# Antibody Fv variants against methionine--tRNA ligase

Target, methionine--tRNA ligase from the Patescibacteria group (possibly a single domain): MSDTITFADFKKLDFRVGKIIKAENIEDAESLMRLKVDFGELGKRTILSGIKKWYQPKDLKGKNFVFVVNLEPKKMMGEESQGMILAAEDESSENCVLLAPESDIAPGTRVH

Starting Fv, with heavy chain (HC) and light chain (LC) each numbered sequentially: VH: EVTLKESGPALVKPTQTLTLTCTFSGFKLNHFFIAIGWIRQPPGKALEWLANIWGFNDKAYNPSLKNRLTISKDTSKNQVVLTMTNMDPVDTATYYCARDGGTMLDVWGQGTMVTVSS VL: DIQMTQSPSSLSASVGDRVTITCLASEDINGRLAWYQQKPGKAPKLLIYAADKLHSGVPSRFSGSGSGTDYTLTISSLQPEDFATYYCQQYGSPPWTFGGGTKVEIK

Predicted starting complex, target first:
């Protein structure tokens, strides 16, 4: 059970729509994929995600997804991530699905 | 509260394989950016990174020791296991496990001293 | 591998003194540097990450600075509990390497 947060705390998170313009598997990684993501006026970023078990690069290219963009950069396996793609994963970890806008919308659009 | 504790033999003979277990609590190793790392420190000497394992089973090894190291995890037991083959007296050290939250080693175990001698 | 040259290897200081420890990386590590404190018989404890960010619960007399290859840990007013060995560590490029340590002794 998670603790309640205030609306002010919720507003600290900066969620955005991003368009994946390139996705590639990282050499010798079991889970890690590198994404080049277009956030419109916010520019382009490299974002890492451990989604290789459920997705291939070709499944992602050209599509919009939801990201958090104001996380402190994370380093993993000699790579740096400038945000995080949002996903829903069930308790068994057999299903992991990425969160996407229901319909097309401009990259960089803020999510509330 | 996050804690880590190392367990394994205090004495190993040269050529034998060392097996160390890190048991942790207060967090889950269930994100791709969260890791458990192993670090050793020979008596009176500097720290040396050995290996990392991340929550989605990615692994990294110190290249100078890659042939000798294997790291694995058992998420049901909250354990990470390090195996190091062909032990030598120069491998005598305190061995630590620590959590890597994606930037630095923020929580360490107390360490376990391993002596390699005949 | 990135070499971390830490200096001095040891120093003696009095309570209240300002203490400065330096760490020189063989290549640019872009601020990806941590400082650890280790007391005899104990595990290292994280003090500073990202070169200048104080880890939770660390007293404000500790500070970090630097960029590129040159980094510094400063203790503004040395306290008796600060008797320890201090290590830097780079985490910009694997393998993640540590400095040789600086032993701080209180006179």
């Amino acid at each position: 059970m998670s603790d309640t947060i205030t609306f002010a705390d919720f507003k600290k998170l900066d969620f955005r729509v991003g368009k994946i313009i390139k996705a590639e598997n990282i050499e010798d990684a079991e889970s890690l994929m590198r994404l080049k993501v277009d956030f419109g006026e916010l520019g382009k970023r490299t974002i890492l995600s451990g989604i290789k078990k459920w997705y291939q690069p070709k499944d992602l290219k050209g599509k919009n997804f939801v990201f958090v963009v104001n996380l402190e950069p994370k380093k993993m396996m000699g790579e740096e991530s400038q945000g995080m793609i949002l996903a829903a994963e069930d308790e068994s970890s057999e299903n992991c699905v990425l969160l996407a806008p229901e319909s097309d919308i401009a990259p960089g659009t803020r999510v509330h | 509260e996050v804690t880590l504790k190392e367990s394994g033999p205090a004495l190993v003979k040269p050529t034998q394989t060392l097996t160390l277990t890190c048991t942790f609590s207060g967090f889950k190793l269930n994100h791709f950016f969260i890791a458990i790392g192993w670090i050793r420190q020979p008596p009176g000497k500097a720290l040396e990174w050995l290996a990392n394992i991340w929550g989605f089973n990615d692994k990294a090894y110190n290249p100078s020791l890659k042939n000798r190291l294997t790291i694995s995890k058992d998420t049901s037991k909250n354990q990470v296991v390090l195996t190091m083959t062909n032990m030598d007296p120069v491998d005598t050290a305190t061995y630590y496990c620590a959590r890597d939250g994606g930037t630095m080693l923020d929580v360490w175990g107390q360490g376990t001293m391993v002596t390699v001698s005949s | 591998d990135i070499q971390m040259t830490q200096s001095p290897s040891s120093l003696s200081a009095s309570v209240g003194d300002r203490v400065t420890i330096t760490c020189l990386a063989s290549e640019d590590i872009n601020g990806r540097l941590a400082w650890y404190q280790q007391k005899p018989g104990k595990a290292p404890k994280l003090l500073i990450y990202a070169a200048d960010k104080l880890h939770s619960g660390v007293p404000s007399r500790f500070s970090g600075s630097g960029s590129g290859t040159d980094y510094t840990l400063t203790i503004s007013s040395l306290q008796p509990e600060d008797f320890a060995t201090y290590y830097c560590q780079q985490y910009g490029s694997p393998p993640w390497t540590f400095g040789g340590g600086t032993k701080v002794e209180i006179k």

All structures and binding changes here are computed predictions, not measurements.

1. The first variant makes LC R32W in the starting Fv. LC Arg32 forms a salt bridge with target Glu80 but lies near the like charge of target Lys75. The replacement is predicted to improve binding greatly, and the variant becomes the template, the best design so far. LC Trp32 rests against target Pro73, Lys74, Lys75 and Glu80. Among other shifts, HC Asp100 pairs with target Lys74, and target Lys75 exchanges a hydrogen bond with the HC Gly102 backbone for one with the LC Gly92 backbone. Trading charge repulsion for broad aromatic packing probably outweighs the lost salt bridge.

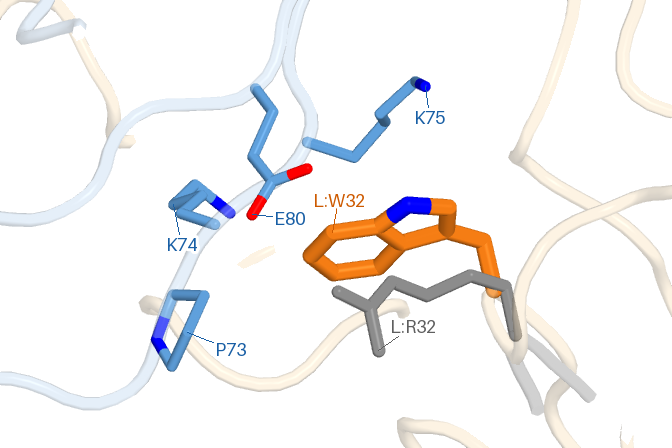
LC R32W, with the old side chain gray, the new one orange, and target Pro73, Lys74, Lys75 and Glu80 blue. In every panel, a dashed line is a polar contact in that particular model; the text goes by what most predictions agree on, which may be fewer bonds.

2. HC N57H replaces an asparagine that hydrogen-bonds to target Glu30. It is predicted to impair binding, so the template stays. The histidine hardly reaches Glu30, and the cost may lie in the missing bond or in accommodating a bulkier ring.

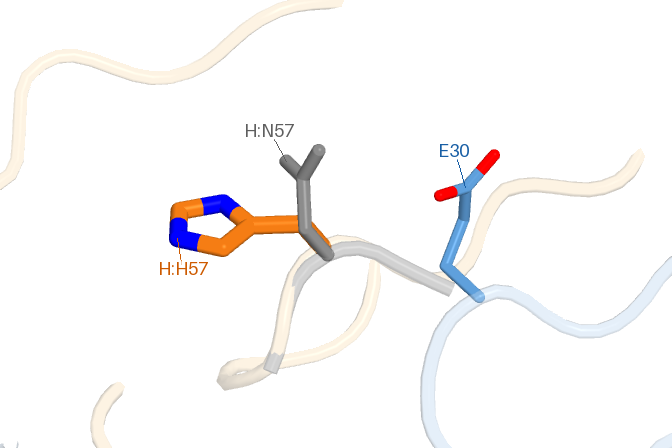
HC N57H beside target Glu30.

3. HC W54Y changes a tryptophan lying against target Met76 and Met77. Predicted binding is about the same, and the template is kept. Tyrosine reaches both methionines too, suggesting that the smaller aromatic ring covers this hydrophobic patch adequately.

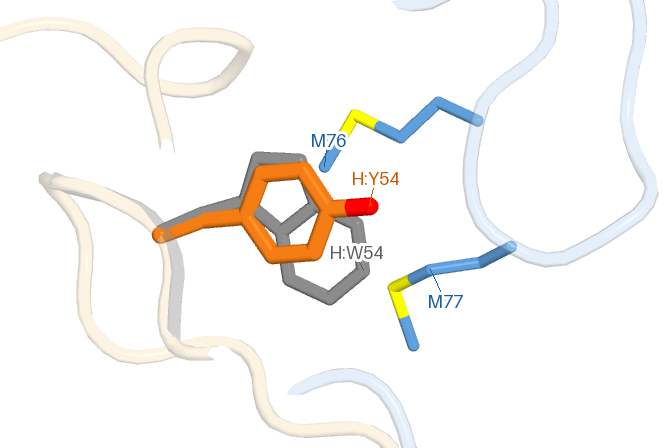
HC W54Y with target Met76 and Met77.

4. This variant combines HC N57H, HC D58Q and LC W32E. HC Asn57 bonds to target Glu30, while HC Asp58 hydrogen-bonds to the backbone of target Glu30 and Ser31 and to the Ser31 side chain. LC Trp32 covers target Pro73 to Lys75 and Glu80. Together the replacements are predicted to impair binding severely, and none is kept. The variant cannot be placed reliably on the target, so its contacts are unknown. Disturbed hydrogen bonds, lost aromatic packing and a negative charge near target Glu80 could all contribute.

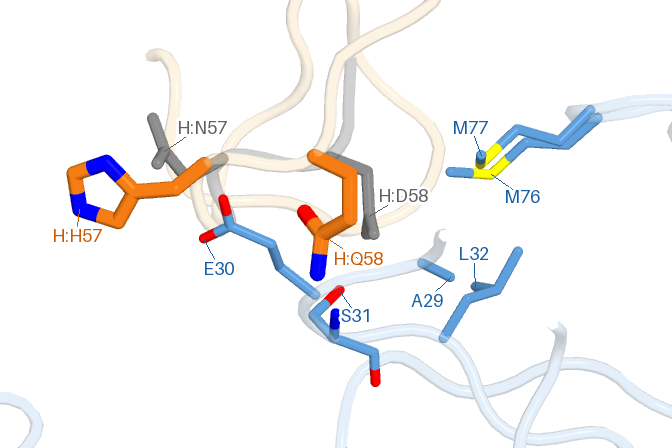
HC D58Q and N57H, laid onto the template's pose, with target Ala29 to Leu32, Met76 and Met77.

5. HC F33Y, W54Y and F56K enter together. HC Phe33 touches target Lys74 and Met84, HC Trp54 touches target Met76 and Met77, and HC Phe56 touches target Ser31, Gly50 and Trp54. The combination is predicted to improve binding and becomes the template. Both tyrosines keep their predecessors' partners. HC Lys56 leaves target Gly50 but adds a salt bridge to target Glu89 and a hydrogen bond to target Ser93. These polar contacts are a plausible source of the gain, though the lysine is not tested alone.

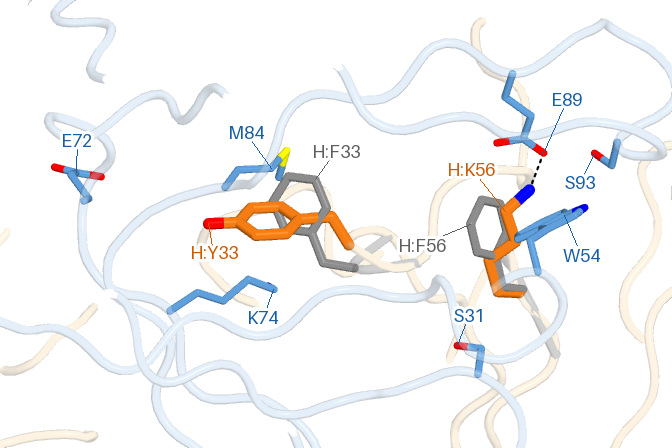
HC F56K and F33Y among target Ser31, Trp54, Lys74, Met84, Glu89 and Ser93.

6. LC P95H replaces a proline that has no persistent contact with the target. This variant is predicted to improve binding and is carried forward as the template. The histidine makes no lasting contact either, but HC Lys59 now forms a salt bridge with target Glu30, and HC Asp58 settles against target Ala29 and Leu32. The effect seems indirect, perhaps through a change in how the LC loop supports the neighboring HC loop.

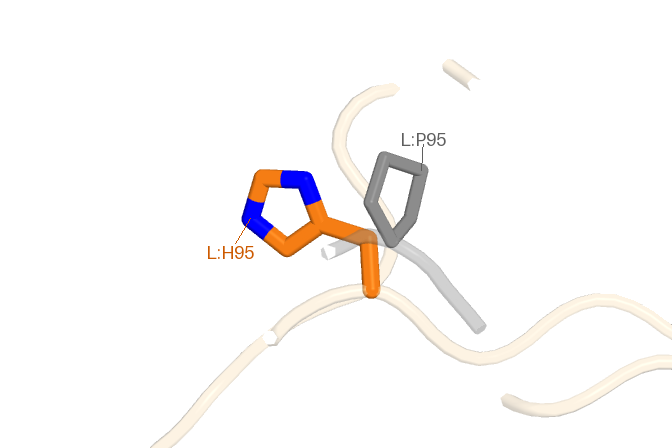
LC P95H, with no target residue near enough to draw.

7. The replacements are HC Y33L, K56Y and K59L. HC Tyr33 lies against target Lys74 and Met84, while HC Lys56 and Lys59 pair with target Glu89 and Glu30, respectively. The set is predicted to impair binding and is dropped. HC Leu33 keeps the same partners and HC Tyr56 hydrogen-bonds to target Glu89, but HC Leu59 only grazes target Met77. Both salt bridges disappear, along with the HC Asn57 bond to target Glu30, so poorer charge pairing is a likely cause.

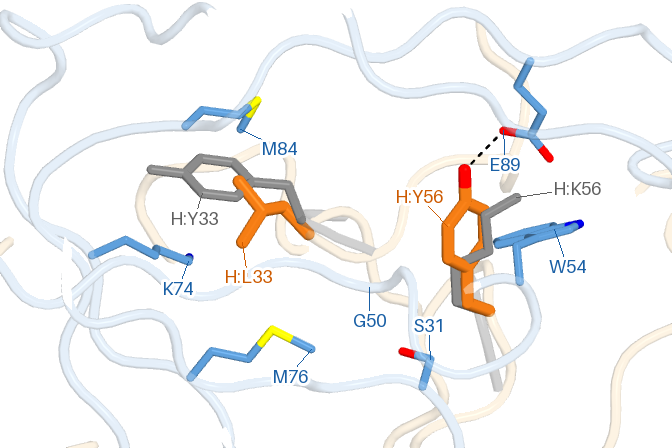
HC K56Y and Y33L with target Ser31, Gly50, Trp54, Lys74, Met84 and Glu89.

8. LC N30R alters an asparagine that hydrogen-bonds to target Glu80. Little change in binding is predicted, and the template stands. The arginine makes a salt bridge with the same glutamate, an exchange whose benefit may be offset by the cost of desolvating and ordering a long charged side chain.

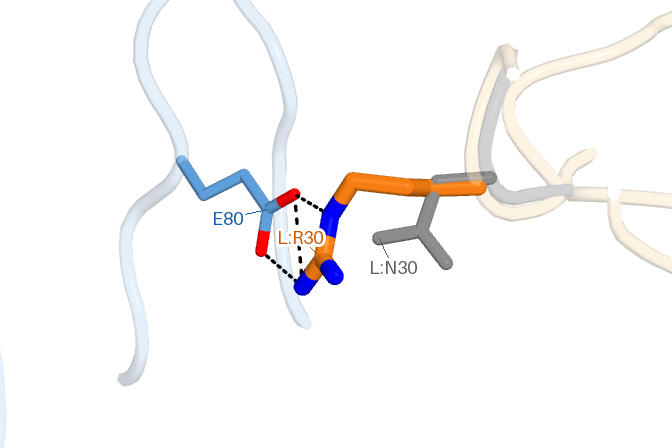
LC N30R beside target Glu80.

9. HC Y54W is joined by LC Y49L and S93K. HC Tyr54 contacts target Met76 and Met77, the framework residue LC Tyr49 touches and hydrogen-bonds to target Glu72, and LC Ser93 skims target Gly78. These replacements are predicted to impair binding and are not kept. HC Trp54 retains both methionines and LC Lys93 remains peripheral, but LC Leu49 scarcely meets target Glu72. Polar links from HC Lys59 to target Glu30 and LC Asn30 to target Glu80 also vanish. Since tryptophan and tyrosine are comparable in variant 3, the LC replacements are the likelier cause.

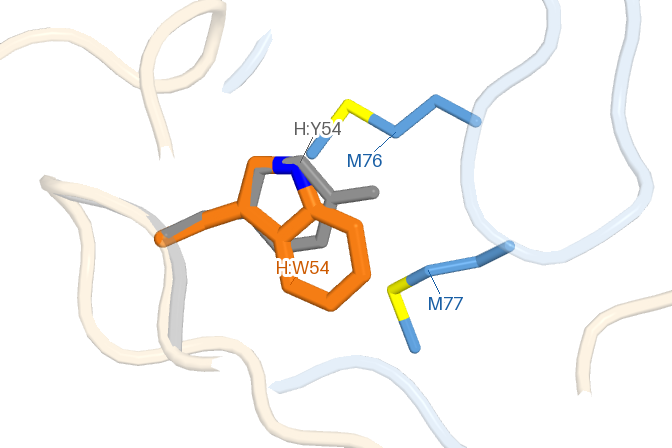
HC Y54W with target Met76 and Met77.

10. This variant carries HC F32W, HC Y33F and LC Y49N. HC Phe32 sits among target Leu32, Leu48, Ser49, Gly50, Met76 and Met84, HC Tyr33 meets target Lys74 and Met84, and LC Tyr49 bonds to target Glu72. The combination is predicted to impair binding, leaving the template in place. Both new aromatics keep their packing partners, whereas LC Asn49 falls almost out of reach of target Glu72, and HC Lys59 loses its salt bridge. Those losses may explain the result, although crowding by the tryptophan cannot be excluded.

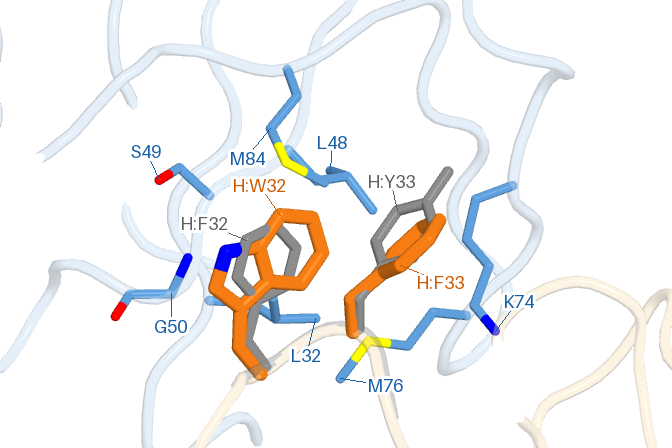
HC F32W and Y33F among target Leu32, Leu48, Ser49, Gly50, Lys74, Met76 and Met84.

11. HC Y33R replaces the ring that rests on target Lys74 and Met84. Binding is predicted to stay roughly level, so the template keeps tyrosine. Arginine lies along target Leu71 and Lys74, and the HC Gly102 backbone gains a bond to that lysine, while LC hydrogen bonds to target Glu80 lapse. Gains and losses appear to balance.

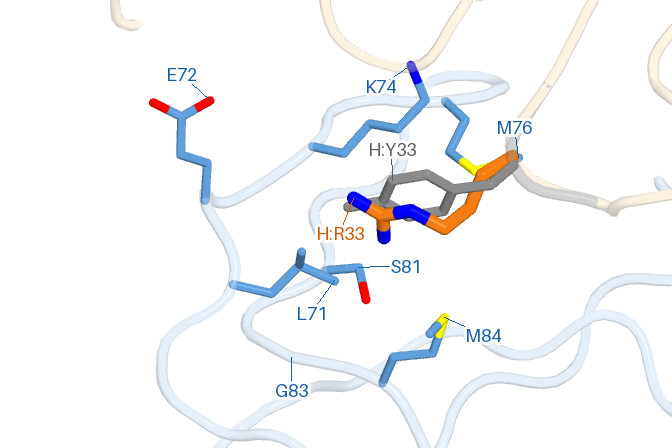
HC Y33R with nearby target residues including Leu71, Lys74 and Met84.

12. HC D58P comes with LC Y49F and G92I. HC Asp58 hydrogen-bonds to the target loop at Glu30 and Ser31, LC Tyr49 to target Glu72, and the LC Gly92 backbone to target Lys75. The variant is predicted to impair binding greatly and is set aside. The new residues still touch these regions, but without those hydrogen bonds, and HC Asn57 and Lys59 lose their links to target Glu30. Proline cannot accept backbone hydrogen bonds through its side chain as aspartate does, which probably matters, though its share is not isolated.

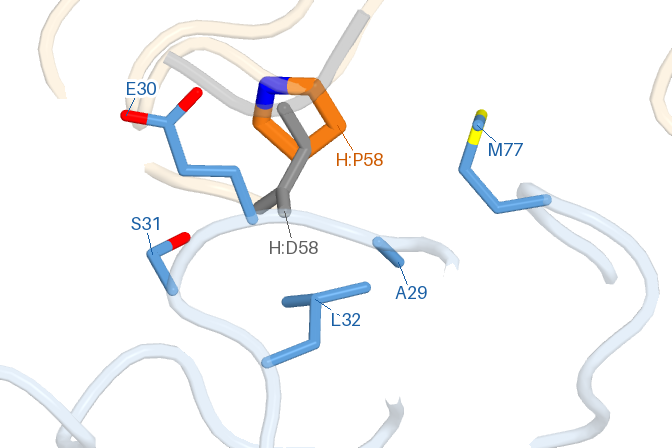
HC D58P with target Ala29, Glu30, Ser31, Leu32 and Met77.

13. HC K56R, LC G92D and LC P94A are made together. HC Lys56 engages target Glu89 and Ser93, the LC Gly92 backbone bonds to target Lys75, and LC Pro94 touches target Met77 and Gly78. Predicted binding hardly moves, and the template is unchanged. Arginine reproduces the contacts of HC Lys56, and LC Asp92 adds a salt bridge to target Lys75. This may be offset by lost LC hydrogen bonds to target Glu80. LC Ala94 retains only target Met77.

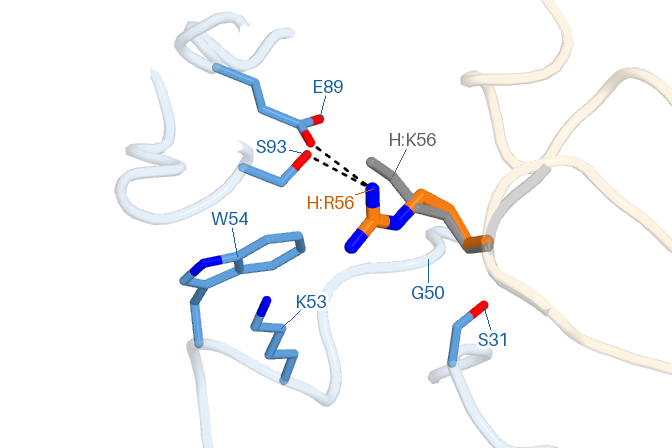
HC K56R with target Ser31, Gly50, Lys53, Trp54, Glu89 and Ser93.

14. LC P94A alone removes the proline ring beside target Met77 and Gly78. It is predicted to leave binding much the same and is not adopted. Alanine still touches Met77, so the Gly78 contact seems to contribute little.

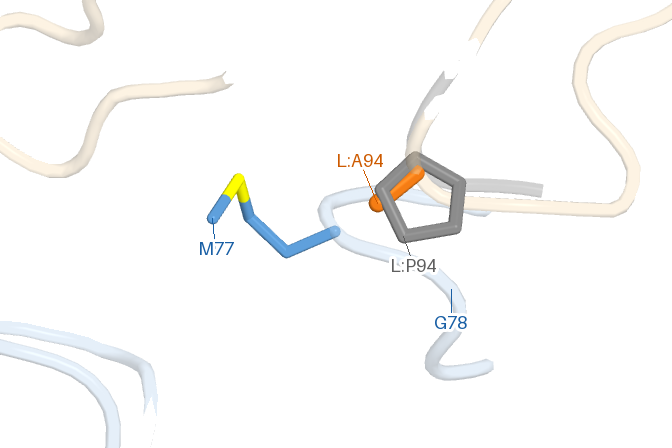
LC P94A with target Met77 and Gly78.

15. HC N57G removes the side chain that hydrogen-bonds to target Glu30. No appreciable change in binding is predicted, and the template keeps asparagine. Glycine makes almost no contact with Glu30, so the bond looks dispensable here. The histidine penalty in variant 2 may therefore reflect bulk, or a template in which HC Lys59 does not yet hold that glutamate.

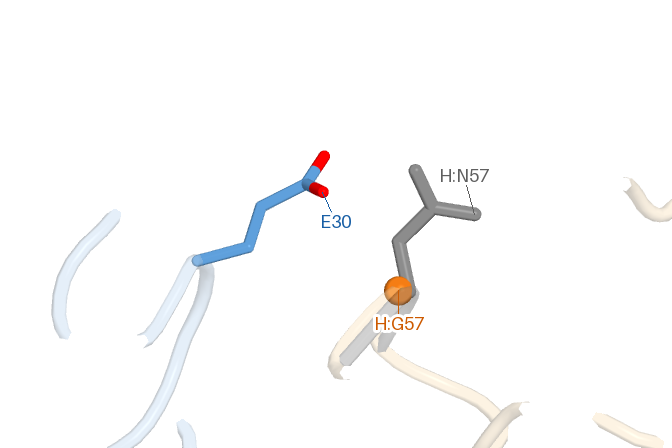
HC N57G beside target Glu30.

16. The variant combines HC F32I, Y54L and G102R. HC Phe32 fills the patch around target Leu48, HC Tyr54 spans target Met76 and Met77, and HC Gly102 just brushes target Lys74. It is predicted to impair binding, and the template stays. HC Ile32 loses target Gly50 and Met84, and HC Leu54 loses target Met76. HC Arg102 gains hydrogen bonds with target Glu72 and Lys74, but these apparently fail to compensate for the reduced packing.

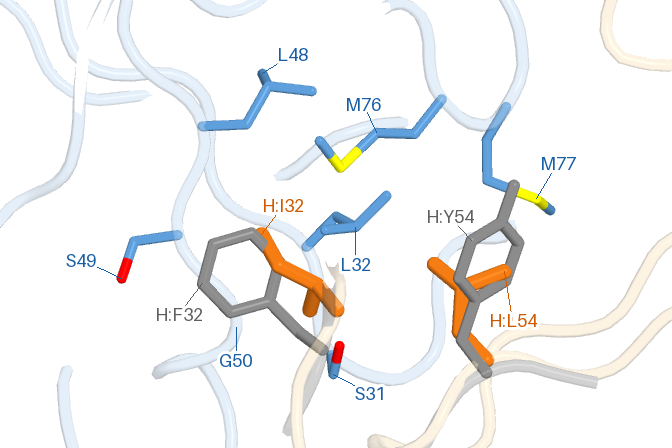
HC F32I and Y54L among target Leu32, Leu48, Ser49, Gly50, Met76 and Met77.

The best design overall is variant 6, whose replacements LC R32W, LC P95H, HC F33Y, HC W54Y and HC F56K together are predicted to improve binding greatly over the start: VH: EVTLKESGPALVKPTQTLTLTCTFSGFKLNHFYIAIGWIRQPPGKALEWLANIYGKNDKAYNPSLKNRLTISKDTSKNQVVLTMTNMDPVDTATYYCARDGGTMLDVWGQGTMVTVSS VL: DIQMTQSPSSLSASVGDRVTITCLASEDINGWLAWYQQKPGKAPKLLIYAADKLHSGVPSRFSGSGSGTDYTLTISSLQPEDFATYYCQQYGSPHWTFGGGTKVEIK

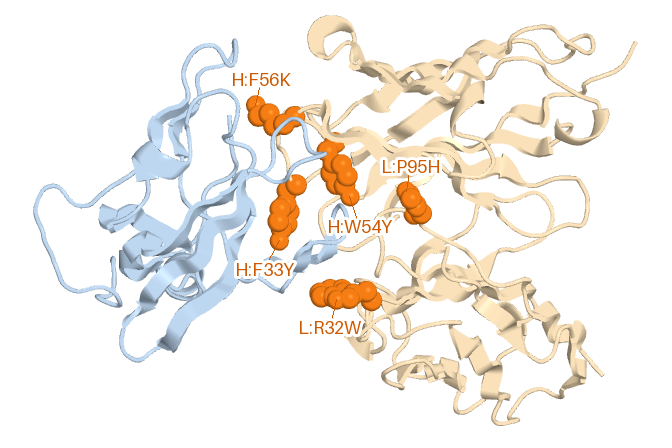
The final complex, with the target pale blue, the Fv pale orange and side chains that differ from the start as orange spheres.

Against this target, the predictions favor aromatic packing bordered by matched charges. The clearest preference is tryptophan at LC 32, against target Pro73 to Lys75 and Glu80. They also support tyrosine or tryptophan at HC 54 over target Met76 and Met77, and histidine over proline at LC 95, probably acting indirectly.

Combined replacements point, less certainly, to phenylalanine at HC 32 for the hydrophobic patch, aspartate at HC 58 for the target's Glu30 and Ser31 backbone, and tyrosine at LC 49 for target Glu72. They likewise suggest lysine or arginine at HC 56 for target Glu89, and lysine at HC 59 for target Glu30. HC 33, LC 30 and LC 94 tolerate the single replacements tried.

The predictions disfavor arginine at LC 32 and histidine at HC 57, along with combinations that shrink the HC aromatics, remove those lysines or displace HC Asp58 or LC Tyr49. An added salt bridge at LC 30 or LC 92 brings no predicted gain in the variants tried.